Client: This site mixes greasy patches with charged side chains, so a binder has to bury hydrophobic surface without stranding a charge. The target is bacteriophage N4 adsorption protein B from Planctomycetota, possibly just one domain.

Target sequence: MNHPFVKYLMERDLIPHTTSRHLNGKTCLVREPLGMIAVGHGMLDSSQIDMILDRQRESSERFGEIAISLGFLTPEQVRTLIKIQEFRAASVLAEALALAGVLRYEDAVRYLGAFLAGDEELISMVANP

Starting 63-residue minibinder: MPDEEDLTYEEALELFRRDIRDAFAEFRASGGGDWRALFAIFRDIADEFLDRVTRAARRRRRR

A model of the two together, with the target as the first chain:
Amino acid sequence: MNHPFVKYLMERDLIPHTTSRHLNGKTCLVREPLGMIAVGHGMLDSSQIDMILDRQRESSERFGEIAISLGFLTPEQVRTLIKIQEFRAASVLAEALALAGVLRYEDAVRYLGAFLAGDEELISMVANP
Amino acid sequence: MPDEEDLTYEEALELFRRDIRDAFAEFRASGGGDWRALFAIFRDIADEFLDRVTRAARRRRRR
Repeated sequence: MNHPFVKYLMERDLIPHTTSRHLNGKTCLVREPLGMIAVGHGMLDSSQIDMILDRQRESSERFGEIAISLGFLTPEQVRTLIKIQEFRAASVLAEALALAGVLRYEDAVRYLGAFLAGDEELISMVANP
Repeated sequence: MPDEEDLTYEEALELFRRDIRDAFAEFRASGGGDWRALFAIFRDIADEFLDRVTRAARRRRRR
């Protein structure tokens, strides 16, 4: 339901609950499709995308599962694509929170960095210089 | 030459995490000021993570 970054902020009381509920309704709008990411990095070409999408119309399998079964991507590549999709959406959400005035830009990028690096010390760094 | 050819997913992820920490520390040390630029730097680091995993996976895929 919640994007992992929104959940991360909520668990640490870094944004209001009302903001998190609003963002929960918007997170799928900021998620870049895995195929778009893969094409942008030369991991798949347009014909491979077409084959995956054709298979997807005939099954309930997810994009990554089909890419693996067709031999176009490895499980490690798909795992990384999913992680990158998560990170890119987190970046868009963090910047959106700053633009909306919910967070200062410094806090938004600091919290994003803590989320990406898995480093809680970044949250407290420079908070009160 | 970077040691990329045998990276596991977890090793590549750890390099990514280190690079995020280093980029933030360098930004602060330089006096900061352009927080929007740091968002872009984080994205570049994430792209490198994906590229590293892809190169390693392609080498192993033909086994």

Consultant: Its two helices lie across a mostly helical surface. Every structure and outcome here is a computer prediction, with no binding measurements behind it. Each variant carries one substitution in the binder and is compared with the template, the best design so far.

Client: What does Phe39 to Asn do, in helix 2?

Consultant: The predicted effect is neutral. The ring rests against the target's Val109, Leu112 and neighbors, whereas Asn hydrogen-bonds to Ser91. That bond may offset the lost packing. The template keeps Phe.

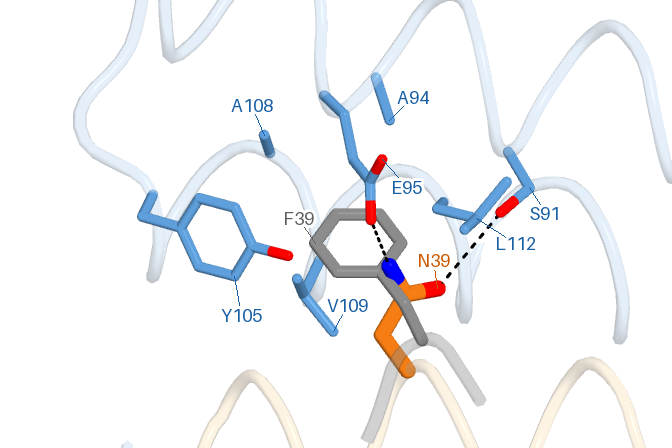
Phe39 to Asn near Ser91, Val109 and Leu112, with the old side chain gray, the new one orange and target residues blue. Throughout, dashed lines are the polar contacts of just the one model drawn; a bond that most other predictions lack is treated as absent in the text.

Client: And Ile20 to Val, in helix 1?

Consultant: The modelled interface holds steady, so Ile stays. Although a carbon smaller, Val covers the same target residues: Gly113, Leu116 and Ala117.

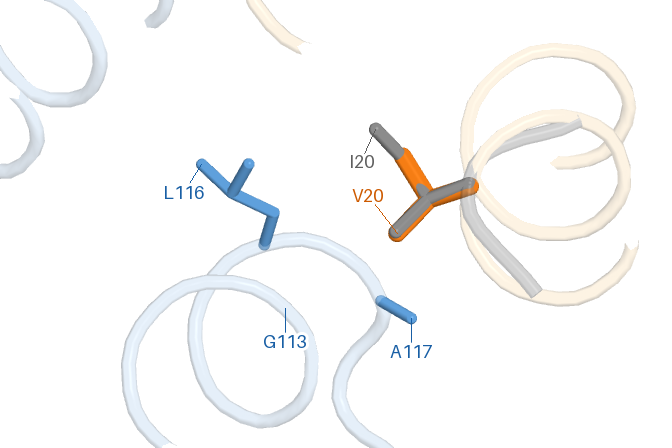
Ile20 to Val beside the target's Gly113, Leu116 and Ala117.

Client: Phe49 to Glu, in helix 2?

Consultant: The modelled interface deteriorates sharply, and Phe stays. The ring lies against the target's Thr80 and Lys83. With Glu, the binder cannot be placed reliably, so its contacts are unknown. Plausibly, burying a carboxylate costs too much, even near a lysine.

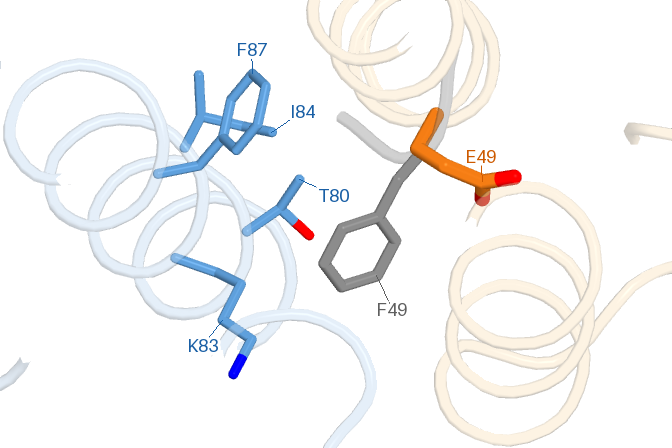
Phe49 to Glu with the target's Thr80, Lys83, Ile84 and Phe87.

Client: How about Val53 to Tyr, a turn further along?

Consultant: It performs on a par in silico. Tyr keeps Val's contacts with the target's Glu76 and Thr80 and hydrogen-bonds to Glu76. The ring fits but brings no clear benefit, so Val remains.

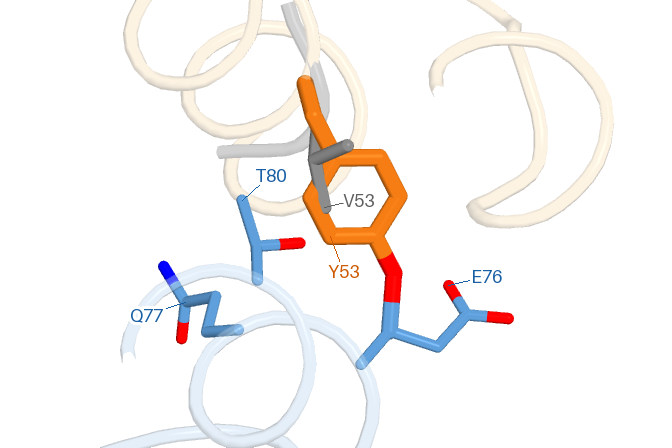
Val53 to Tyr near the target's Glu76, Gln77 and Thr80.

Client: Phe16 to Ile, in helix 1?

Consultant: Little changes in the prediction, and Phe remains. The ring meets the target's Phe87 and Leu116, while Ile only grazes Phe87. The binder's Leu13 now reaches Phe87, perhaps compensating.

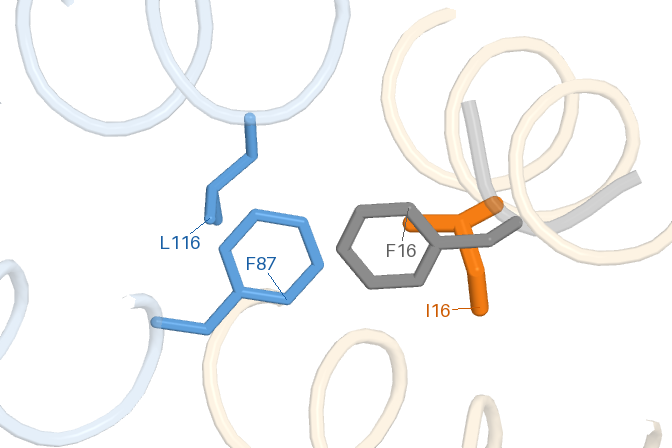
Phe16 to Ile opposite the target's Phe87 and Leu116.

Client: Arg61 to Phe, near the C-terminus?

Consultant: The predicted effect is negligible. Arg merely brushes the target's Gly71 and Thr74. Phe settles against Thr74, but the binder's Arg58 loses a hydrogen bond to the target backbone. Arg61 is retained.

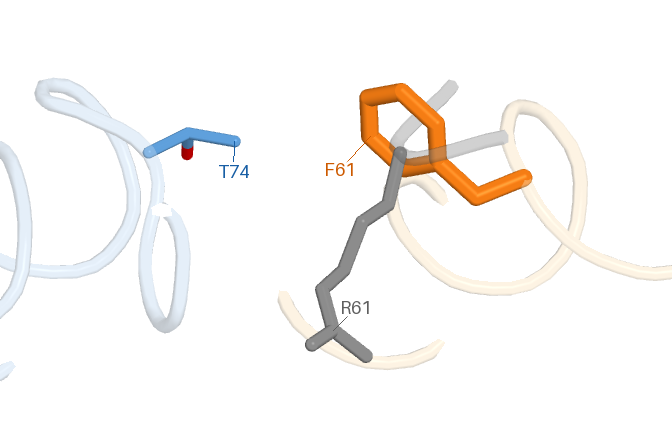
Arg61 to Phe beside the target's Thr74, with the old binder overlaid on the new pose.

Client: Tyr9 to His, in helix 1?

Consultant: This variant matches the template in silico without replacing it. Like Tyr, His lays a ring against the target's Arg79 and Thr80. It also hydrogen-bonds to Thr80 and, through backbone, to Glu76, for no net gain.

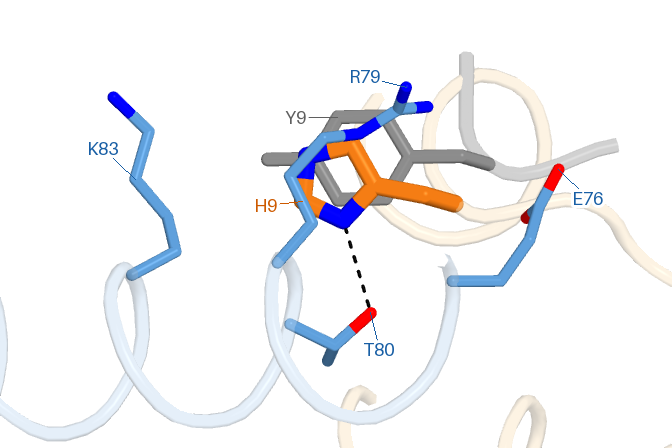
Tyr9 to His among the target's Glu76, Arg79, Thr80 and Lys83.

Client: What about Leu50 to Arg, in helix 2?

Consultant: It underperforms in silico and is dropped. Leu nestles among the target's His41, Met43, Thr80, Leu81 and Ile84. Arg keeps only His41 and Ile84 and brings positive charge near the target's Arg88, which loses its salt bridge to the binder's Asp47. Lost packing and repulsion probably both contribute.

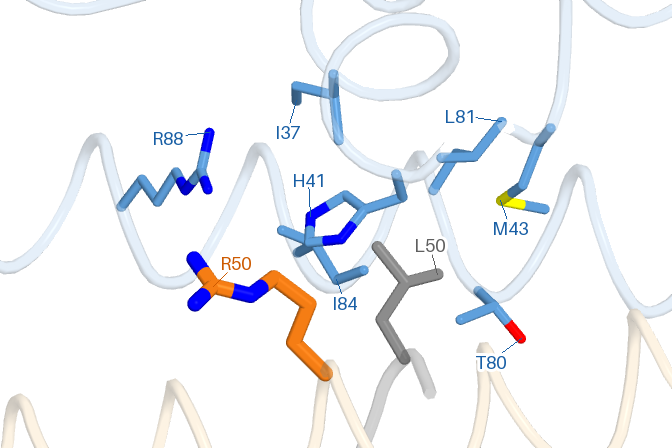
Leu50 to Arg with the target's His41, Met43, Leu81, Ile84 and Arg88.

Client: Arg17 to Lys, in helix 1?

Consultant: The modelled interface is essentially unchanged. Both long, positive side chains lean on the target's Ala117, so Arg's guanidinium seems dispensable. The template stays as it is.

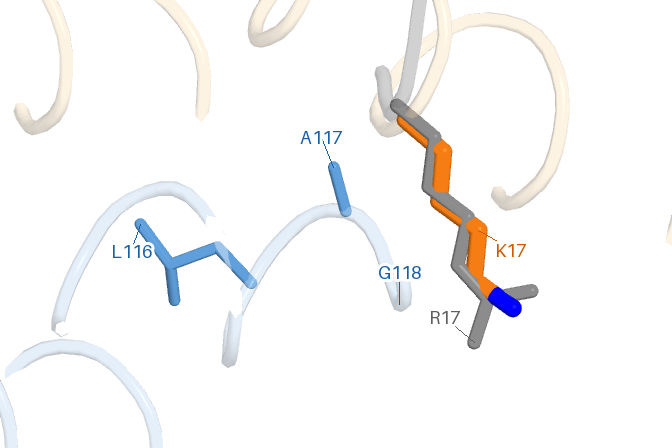
Arg17 to Lys near the target's Leu116, Ala117 and Gly118.

Client: Phe49 to Met?

Consultant: Here the predicted effect is neutral, and Phe is kept. Met holds on to the target's Thr80 and trades Lys83 for Ile84. Set beside Glu, this suggests that hydrophobic character matters more than aromaticity.

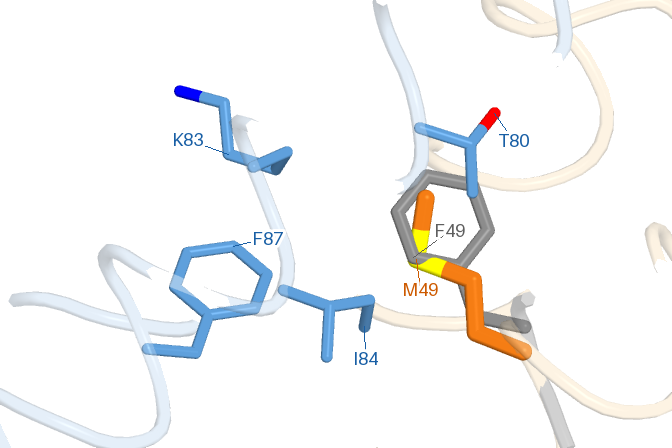
Phe49 to Met beside the target's Thr80, Lys83, Ile84 and Phe87.

Client: Tyr9 to Thr?

Consultant: The predicted effect is negative, so Tyr stays. Thr hydrogen-bonds to the target's Glu76 and Thr80 but loses touch with Arg79, whose salt bridge to the binder's Glu10 also disappears. Since His preserves both interactions, a ring that reaches Arg79 may matter more than extra hydrogen bonds.

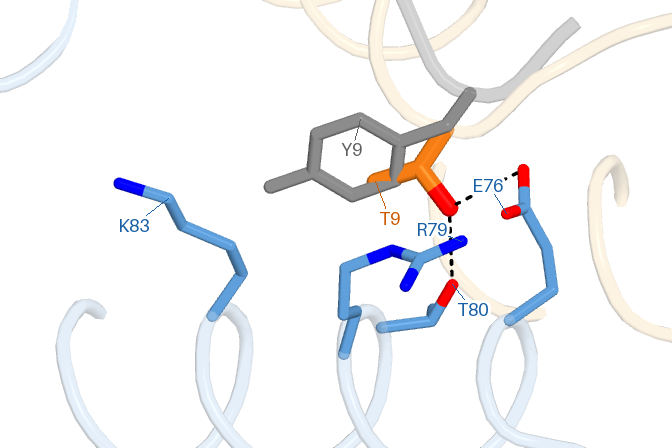
Tyr9 to Thr near the target's Glu76, Arg79 and Thr80.

Client: Ala46 to Met, in the middle of helix 2?

Consultant: The modelled interface improves, and this variant becomes the template. Ala scarcely reaches the target's Ile84, whereas Met extends to Phe87, Arg88 and Leu116. Its flexible, nonpolar chain probably fills space that a methyl group leaves empty.

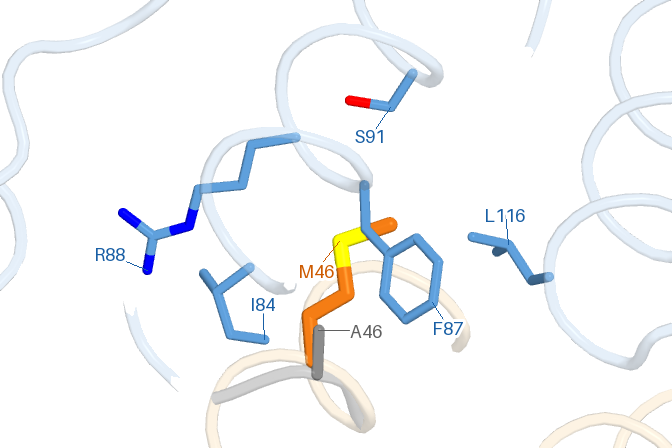
Ala46 to Met among the target's Ile84, Phe87, Arg88 and Leu116.

Client: Phe49 to Leu, with Met46 in place?

Consultant: The two come out level in silico, so Phe remains. In this template it touches the target's Thr80, Lys83 and Ile84. Leu gives up only Lys83, again suggesting that a sizeable hydrophobic side chain suffices.

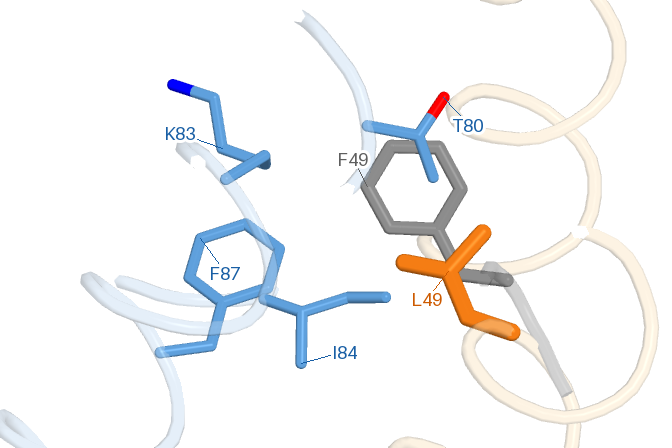
Phe49 to Leu with the target's Thr80, Lys83 and Ile84.

Client: Thr54 to Asn, further down helix 2?

Consultant: It outperforms the template in silico and is carried forward alongside Met46. Asn preserves Thr's contact with the target's Met43 and adds a hydrogen bond to Gln77. The amide's longer reach likely supplies a polar partner without sacrificing that packing.

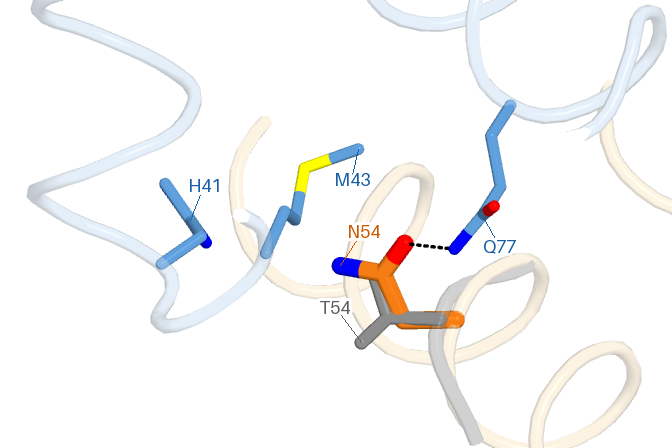
Thr54 to Asn near the target's His41, Met43 and Gln77.

Client: Phe16 to Tyr?

Consultant: The modelled interface deteriorates, and Phe is kept. Both rings contact the target's Phe87 and Leu116, so those contacts don't explain it. Elsewhere, the binder's Leu13 leaves Phe87 and its Arg43 loses a hydrogen bond to Ser91. Since Ile is tolerated, the hydroxyl may be unwelcome in these nonpolar surroundings.

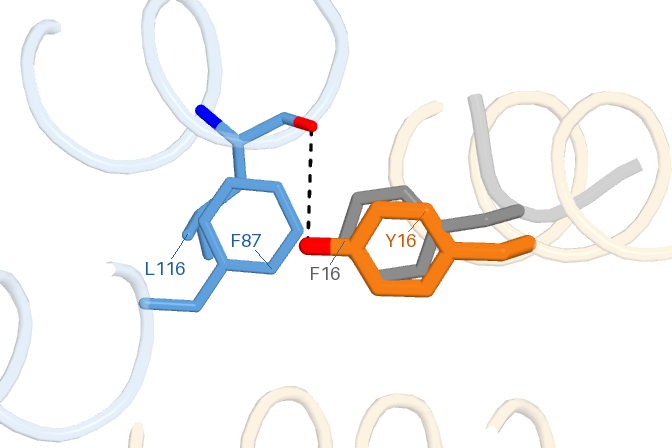
Phe16 to Tyr opposite the target's Phe87 and Leu116.

Client: Ala57 to Ser, in helix 2?

Consultant: No real difference is predicted. Ser still touches the target's Gln77 and adds a hydrogen bond to Thr74, which may merely replace one to water. Ala stays.

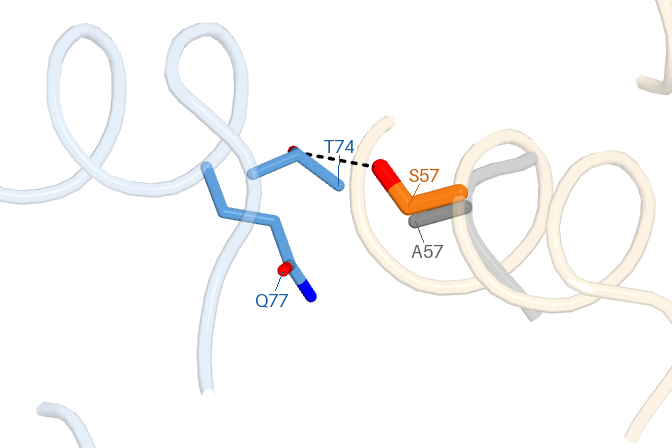
Ala57 to Ser beside the target's Thr74 and Gln77.

Client: Asp51 to Glu, on the same helix?

Consultant: The predicted effect is neutral, and Asp stays. Either carboxylate hydrogen-bonds to the target's His41, so the extra length seems immaterial.

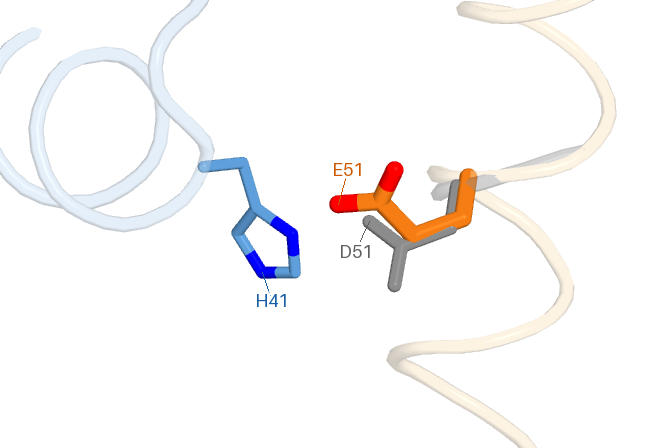
Asp51 to Glu next to the target's His41.

Client: Which design comes out best overall?

Consultant: The one combining Ala46 to Met with Thr54 to Asn. It far outperforms the starting design in silico, and its interface is predicted with confidence.

Final sequence: MPDEEDLTYEEALELFRRDIRDAFAEFRASGGGDWRALFAIFRDIMDEFLDRVNRAARRRRRR

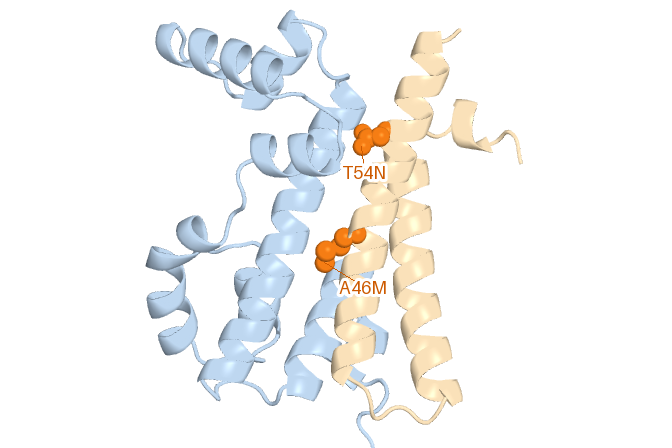
The final complex, with the target pale blue, the binder pale orange and the changed side chains as orange spheres.

Client: So what does this target want from a binder?

Consultant: The predictions favor a hydrophobic center. On the binder, that means Met46 reaching the target's Phe87 and Leu116, Leu50 in its pocket, and Phe, Met or Leu at 49. Nonpolar side chains suit 16 and 20. The binder's Phe24, Trp35 and Phe42 extend the contact across the target's Val109 to Leu116 stretch, though no variant probes them.

Around that center, the predictions favor Asn54 pairing with the target's Gln77, a ring at 9 against Arg79, and keeping the salt bridges from the binder's Glu10 and Asp47 to Arg79 and Arg88. Positions 17, 39, 51, 53, 57 and 61 tolerate the substitutions tried, and new hydrogen bonds often bring nothing. The choices to avoid are Thr at 9, Tyr at 16, Arg at 50 and, above all, Glu at 49.